# Reading a nanobody interface with an EVE domain protein

The target is an EVE domain-containing protein from Rhodococcus sp. SBT000017, possibly a single domain of it: MIKCNPHKTDLAPMVASVKAHEHWCVADNYRTRLMVPGQPVLFWVSSHPRRGIWGAGTLTGTPVPGPQWKVASDIVLFDEPILASGIQSIAALSALEVFRSPQQSNPSWVDASAWAVIRQLLPSMM

The starting binder is a nanobody: DVQLQASGGGSVQAGGSLRLSCVASQNISSFFAMGWYRQVPGSQRERVALITSRRTAYAGSVEGRFTISRDNAKNSIYLQMNNLKPEDSAVYYCRAQSFASYWGQGTQVTVSS

Backbone model:
């Protein structure tokens, strides 16, 4: 997951364009070293009344080293977010890193079993 | 594997209209969004229009002249382009977005003054 804190990054331009920002800051850690282009990515909005999954897409590059590590992505926003309260009520998802470690830097990891469950929650076009 | 077939391009005089079509090889409800992009030689592709389940979005330069629509039964999206201008001349690409990005081969639109 790529996580957005709306106290740090304005949501309004992303909502208006129906697209998340292309570049996101990531920590220099083992999770970041696992990121490769083509991987699915979920867009998580934290610290918000409608906290949860707001969009999805794919990574478009490998993490770029620097004073702040960055990764490129191509994320479309959903018409309605999948609320954290609904996600957390599902037993298979209650132990996600976004719930257990909400202050963790980007990225947050989603294991294969949790991913299979989340895929069933994702909206379809029409 | 997803294939997108774009068609409907051509040459028109300024003020004319064209309708672009894009047919997907699978059910378009499987995507998060679809859209139209355009590119002139030497420039990056720019988003012209986007459609989701309930929303549409347009580039400012085409708003009020272009309309994106979809037909789920035909696995298709369309771009109705009215009041065309010479600056609308480009190769137009359709795109489908899920956990991957899929592109059509493009269709040329040429608007003469």
């Amino acid at each position: 997951m790529i996580k957005c804190n709306p106290h740090k990054t304005d949501l309004a331009p992303m909502v208006a364009s129906v697209k998340a920002h292309e570049h996101w800051c990531v920590a220099d850690n083992y999770r970041t070293r696992l990121m490769v282009p083509g991987q699915p990515v979920l867009f998580w909005v934290s610290s918000h009344p409608r906290r949860g999954i707001w969009g999805a897409g794919t990574l478009t590059g490998t993490p770029v080293p620097g004073p702040q590590w960055k990764v490129a992505s191509d994320i479309v926003l959903f018409d309605e977010p999948i609320l954290a309260s609904g996600i957390q009520s599902i037993a298979a998802l209650s132990a996600l890193e976004v719930f257990r470690s909400p202050q963790q830097s980007n990225p947050s990891w989603v294991d294969a079993s949790a991913w299979a469950v989340i895929r069933q929650l994702l909206p379809s076009m029409m | 594997d997803v294939q997108l077939q774009a068609s409907g391009g051509g040459s028109v005089q300024a003020g004319g209209s064209l309708r672009l079509s894009c047919v997907a090889s699978q059910n378009i409800s499987s995507f998060f969004a679809m859209g139209w992009y355009r590119q002139v030689p030497g420039s990056q592709r720019e988003r012209v229009a986007l459609i989701t389940s309930r929303r549409t979005a347009y580039a400012g330069s085409v708003e009020g002249r272009f309309t994106i629509s979809r037909d789920n039964a035909k696995n298709s999206i369309y771009l109705q382009m009215n009041n065309l201008k010479p600056e609308d001349s480009a190769v137009y690409y359709c795109r489908a977005q899920s956990f991957a990005s899929y592109w059509g081969q493009g269709t040329q639109v040429t608007v003469s003054s």

The site includes a largely nonpolar patch (target Pro40, Ala56, Val76, Phe78, Trp115, Leu122), an acidic loop (target Asp79, Glu80), a helix end (target Val15 to Lys19) and the tail (target Ser124 to Met126). Numbering is sequential along each chain and follows no antibody scheme. Residues belong to the binder unless assigned to the target. Every structure and effect on binding here is a model's prediction, not a measurement.

## The binding loops and their surroundings

Step 1 pairs L50D with F99R and is expected to reduce affinity sharply. Leu50 originally rests on target Val18, and Phe99 on target Pro40, Trp115 and Leu122. The variant cannot be placed reliably, plausibly because both mutations bring charge to nonpolar surfaces. The starting design remains the current lead.

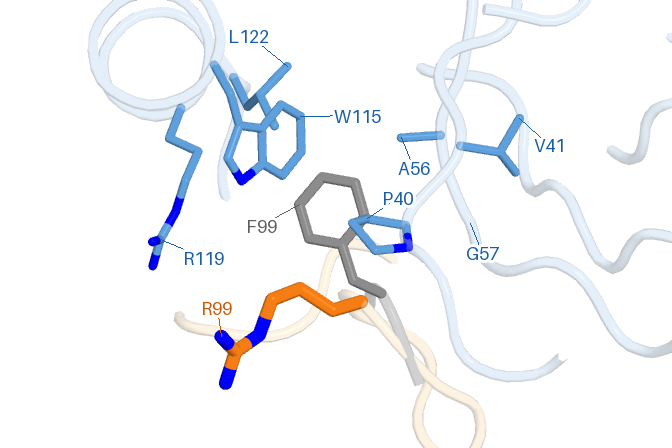
F99R laid onto the earlier pose, with the old side chain gray, the new one orange, and target residues including Pro40, Trp115 and Leu122 blue. These views use one predicted model apiece and draw its polar contacts as dashes; the text follows the consensus of the predictions, so the two can differ.

In step 2, A100T leaves predicted affinity about the same and is dropped. Ala100 only grazes target Thr58, and threonine finds no lasting partner.

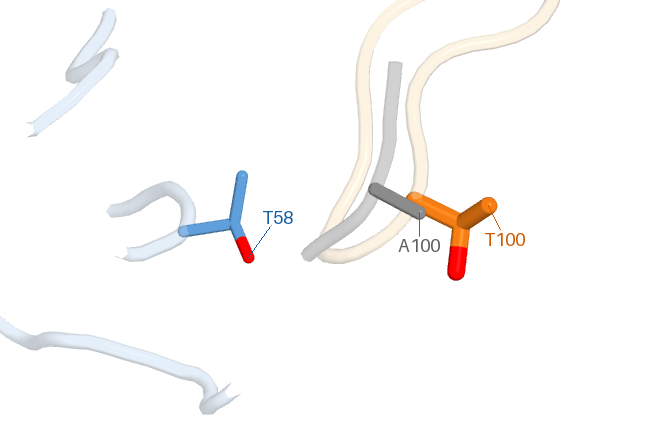
A100T beside target Thr58.

Step 3 tries S30R, also with no appreciable change expected. Serine has no stable contact and arginine merely brushes target Ser124. The current lead stands.

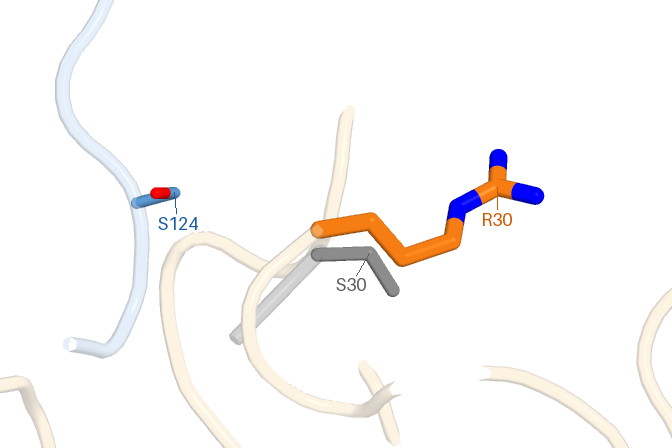
S30R near target Ser124.

S53N, in step 4, is predicted to be neutral and is set aside. Asparagine adds packing on target Met126 but loses the backbone hydrogen bond to target Asp79, perhaps an even trade.

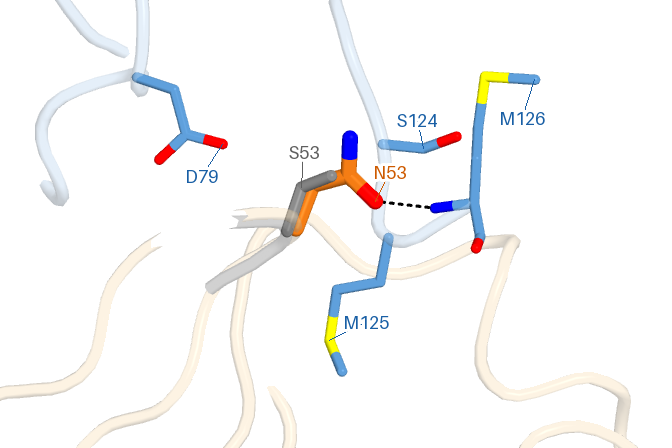
S53N with target Asp79, Met125 and Met126.

## CDR1, CDR2 and the helix end

Step 5 combines F31K and R55Y, and a large reduction in affinity is expected. Phe31 bonds to target Met125 through its backbone. Arg55 forms a salt bridge with target Asp79 and hydrogen-bonds to the backbone of target Val15 and Phe78. No dependable complex emerges, possibly because tyrosine lacks arginine's charge and spread of hydrogen-bond donors.

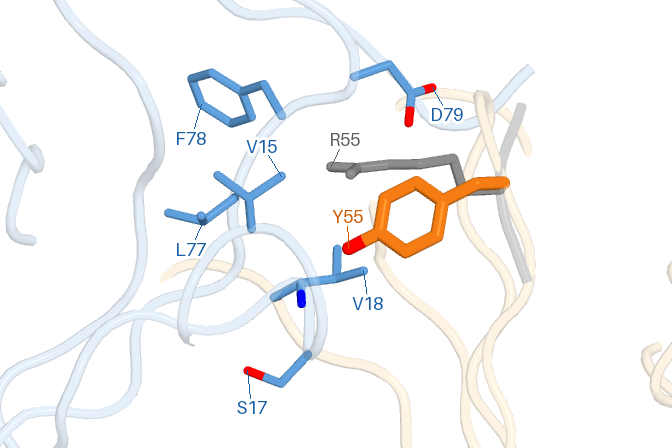
R55Y laid onto the earlier pose, near target Val15, Phe78 and Asp79.

Step 6 combines A33V and A57N, which are expected to enhance affinity and enter the current lead. Both alanines scarcely reach the target. Val33 now lies against target Val76, while Asn57 meets target Ser17 and hydrogen-bonds to the backbone of target Ala16. The larger side chains apparently fill spare room, outweighing the backbone bonds that Ser29 and Phe31 lose with target Met125.

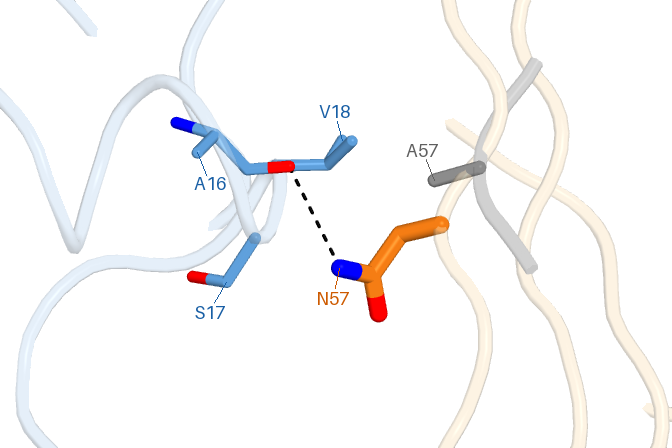
A57N beside target Ala16, Ser17 and Val18.

With F31Y and R54N, step 7 leaves expected affinity essentially unchanged, and neither is kept. Tyr31 gains packing and a backbone bond with target Met125, while Asn54 gives up the salt bridge to target Glu80. The effects may cancel.

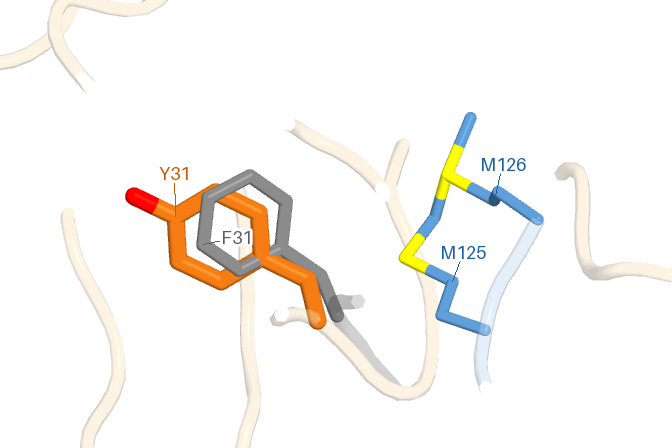
F31Y with target Met125 and Met126.

Step 8, V33A with N57S, is expected to reduce affinity. Alanine still contacts target Val76, and serine bonds to the backbone of target Ser17 instead of Ala16. Smaller side chains may support the interface less well, since Phe32 also loses its packing on target Val76.

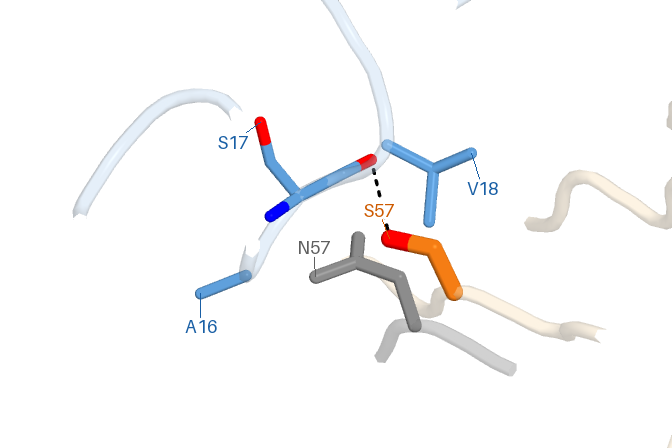
N57S beside target Ala16, Ser17 and Val18.

## The nonpolar patch and the acidic loop

S53G and F99G, in step 9, are expected to reduce affinity. Gly53 keeps a bond to target Asp79 but loses serine's contacts with the tail, and Gly99 hardly reaches the patch that phenylalanine covers. The binder shifts, consistent with losing an anchor.

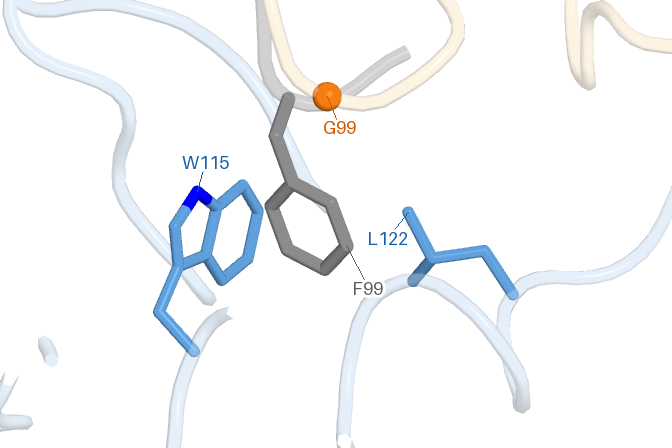
F99G near target Trp115 and Leu122, with the old binder laid onto the new pose.

Step 10 introduces F32I and N57T, and predicted affinity falls. Isoleucine retains target Val76 and Phe78 but misses target Ala56 and Met125, while threonine loses the bond to target Ala16. Both replacements branch close to the backbone and may lack the necessary reach.

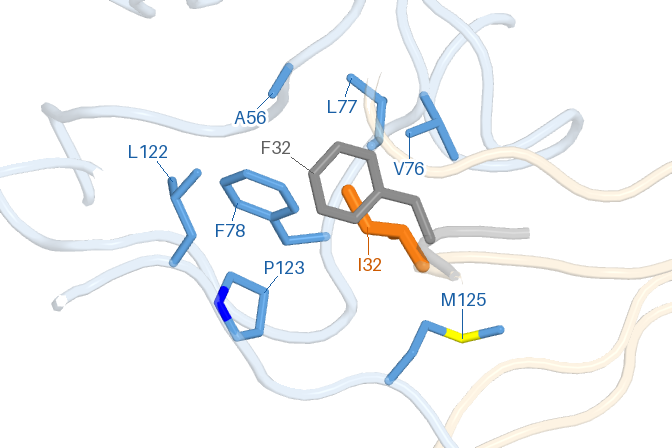
F32I among target Ala56, Val76, Phe78 and Met125.

Step 11 tests S30E with R55Y and is expected to reduce affinity greatly. The model settles on no trustworthy arrangement. Ser30 has little contact to lose, so suspicion again falls on removing Arg55 from target Asp79 and the nearby backbone, although neither pairing isolates that mutation.

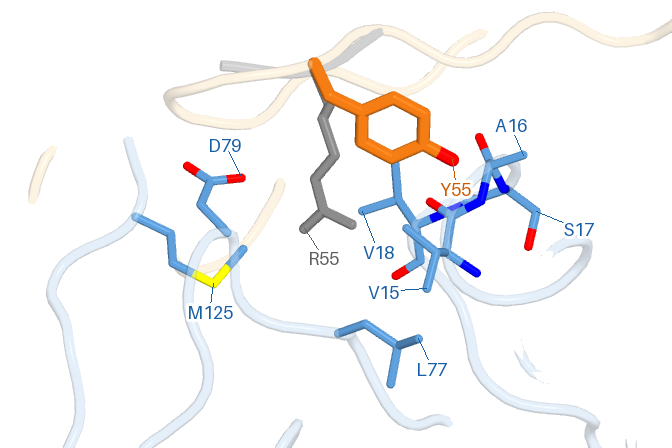
R55Y laid onto the earlier pose, near target Val15, Leu77 and Asp79.

In step 12, S30R is expected to enhance affinity and joins the current lead. Serine's faint contact with target Ser124 disappears, and arginine has no persistent partner. Arg54 gains a backbone bond to target Asp79 as Ser29 loses one to target Ser124. These contacts do not explain why the result differs from step 3.

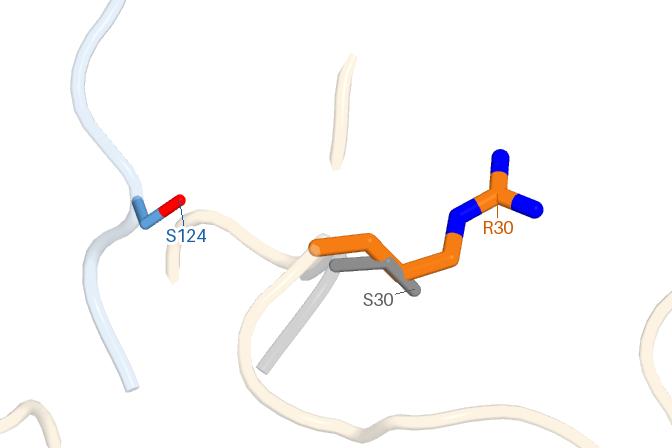
S30R near target Ser124.

For T52N with Q97Y, step 13, the prediction is a steep reduction in affinity. Thr52 hydrogen-bonds to target Asp79, and Gln97 to target Lys19 and Asp74. The variant has no reliable placement. Reshaping these polar side chains may break bonds that depend on precise geometry.

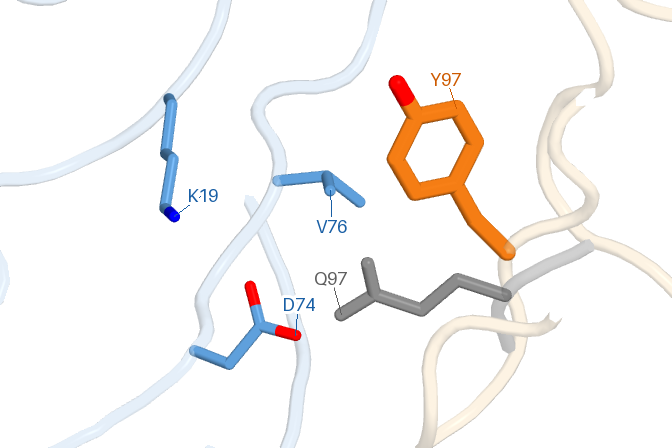
Q97Y with target Lys19, Asp74 and Val76.

Step 14 makes V33A and N57G, which are expected to reduce affinity substantially. Ala33 still meets target Val76, but Gly57 lets go of the helix end, and Arg55 loses its bonds to the backbone of target Leu77 and Phe78. Glycine's flexibility may loosen CDR2.

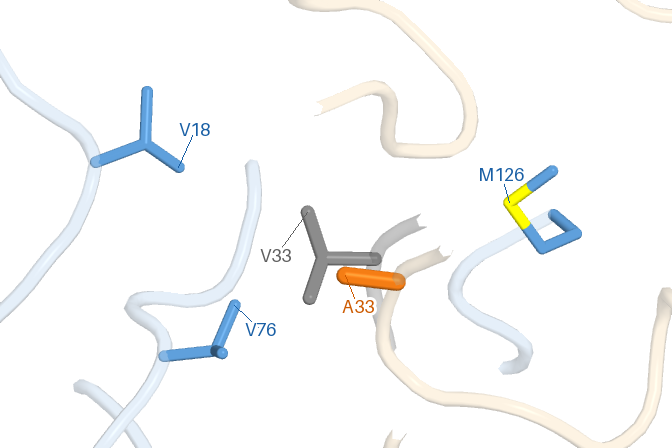
V33A with target Val18, Val76 and Met126.

## The tail and the adjoining surface

Step 15 makes F31I and S53R, which are expected to enhance affinity and are carried forward. Where Phe31 only skims the tail, Ile31 packs against target Met125 and uses its backbone to bond with target Ser124 and Met125. Arg53 exchanges serine's bonds to target Met125 for one to the backbone of target Ser124, and Arg30 now reaches the backbone of target Leu122. Together, the mutations seem to seat the tail better.

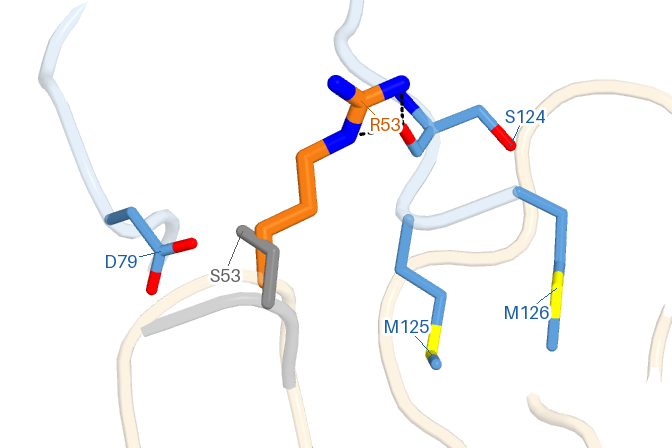
S53R with target Asp79, Ser124, Met125 and Met126.

I28S and A100T, in step 16, are expected to enhance affinity, so the current lead takes both. Position 28 has no regular contact before or after, and position 100 still only grazes target Thr58. Asn75 gains packing on target Met126, but the contacts offer no clear explanation.

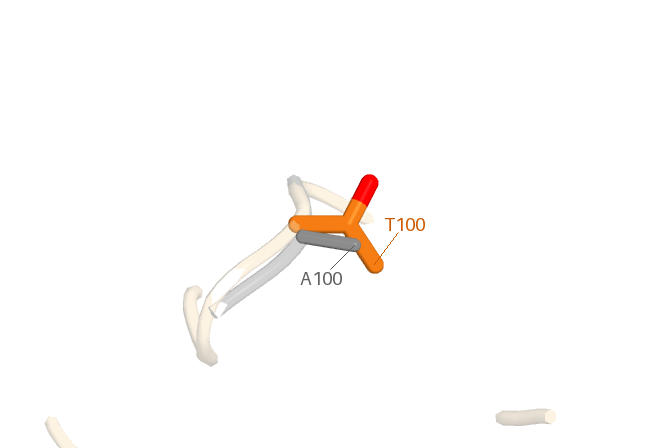
A100T, with no target residue close enough to draw.

Step 17 brings M34I and F99I; predicted affinity holds level, and neither is adopted. Ile34 preserves packing on target Met125 and Met126. Ile99 loses target Ala56 and Gly57, keeps target Pro40, Trp115 and Leu122, and adds a backbone bond to target Thr58. Nonpolar bulk therefore seems more important here than aromaticity.

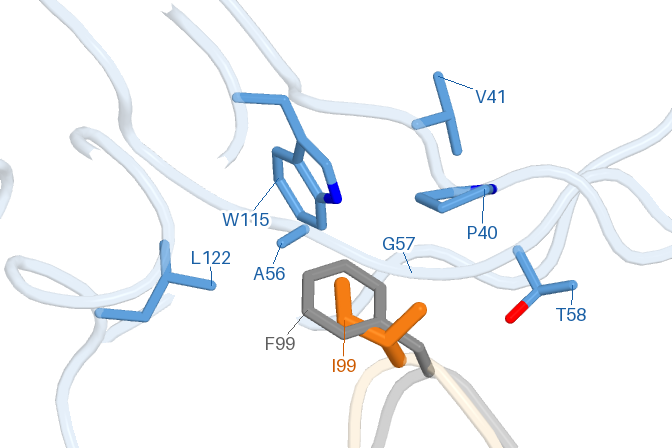
F99I among target Pro40, Thr58, Trp115 and Leu122.

Step 18 pairs I31V with F32Y and is expected to reduce affinity severely. Valine loses contact with target Ser124 and Met126. Tyrosine bonds to the backbone of target Ala56 but packs against target Pro123 instead of Leu122. Its hydroxyl may displace the ring or be costly to bury, though the mutations' effects cannot be separated.

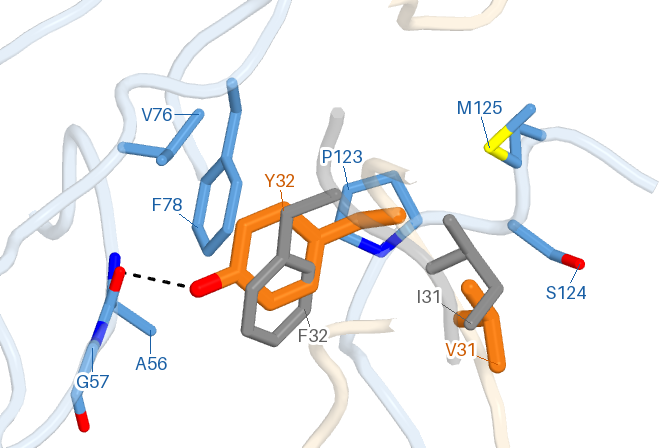
F32Y and I31V with target Ala56, Val76, Phe78, Pro123 and Met125.

## The interface as a whole

The best design comes from step 16 and carries I28S, S30R, F31I, A33V, S53R, A57N and A100T. Its interface is confidently modelled, and its predicted affinity is far above that of the start.

Its sequence is: DVQLQASGGGSVQAGGSLRLSCVASQNSSRIFVMGWYRQVPGSQRERVALITRRRTNYAGSVEGRFTISRDNAKNSIYLQMNNLKPEDSAVYYCRAQSFTSYWGQGTQVTVSS

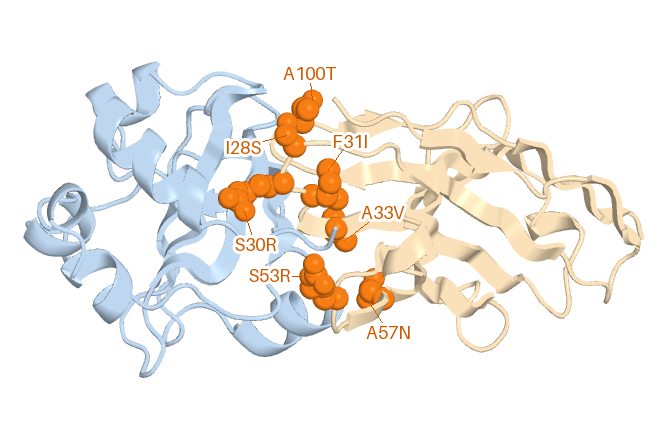
The whole final complex, with the target pale blue, the binder pale orange and side chains that differ from the start as orange spheres.

On the nonpolar patch, the predictions favor well-fitted hydrophobic side chains: Phe32, Val33, and phenylalanine or isoleucine at binder position 99. Around it they favor hydrogen-bond donors and complementary charge, with Thr52 and Arg55 at target Asp79, Gln97 at target Lys19 and Asp74, and Asn57 against the helix end. At and beside the tail, they favor packing from Ile31 and Met34, together with bonds to the target's backbone from Arg30, Ile31 and Arg53.

The predictions disfavor charge at binder positions 50 and 99, glycine at 57 or 99, tyrosine at 32, 55 or 97, and smaller side chains at 32, 33 and 57. These preferences come from paired mutations, so each is an inference about the individual position.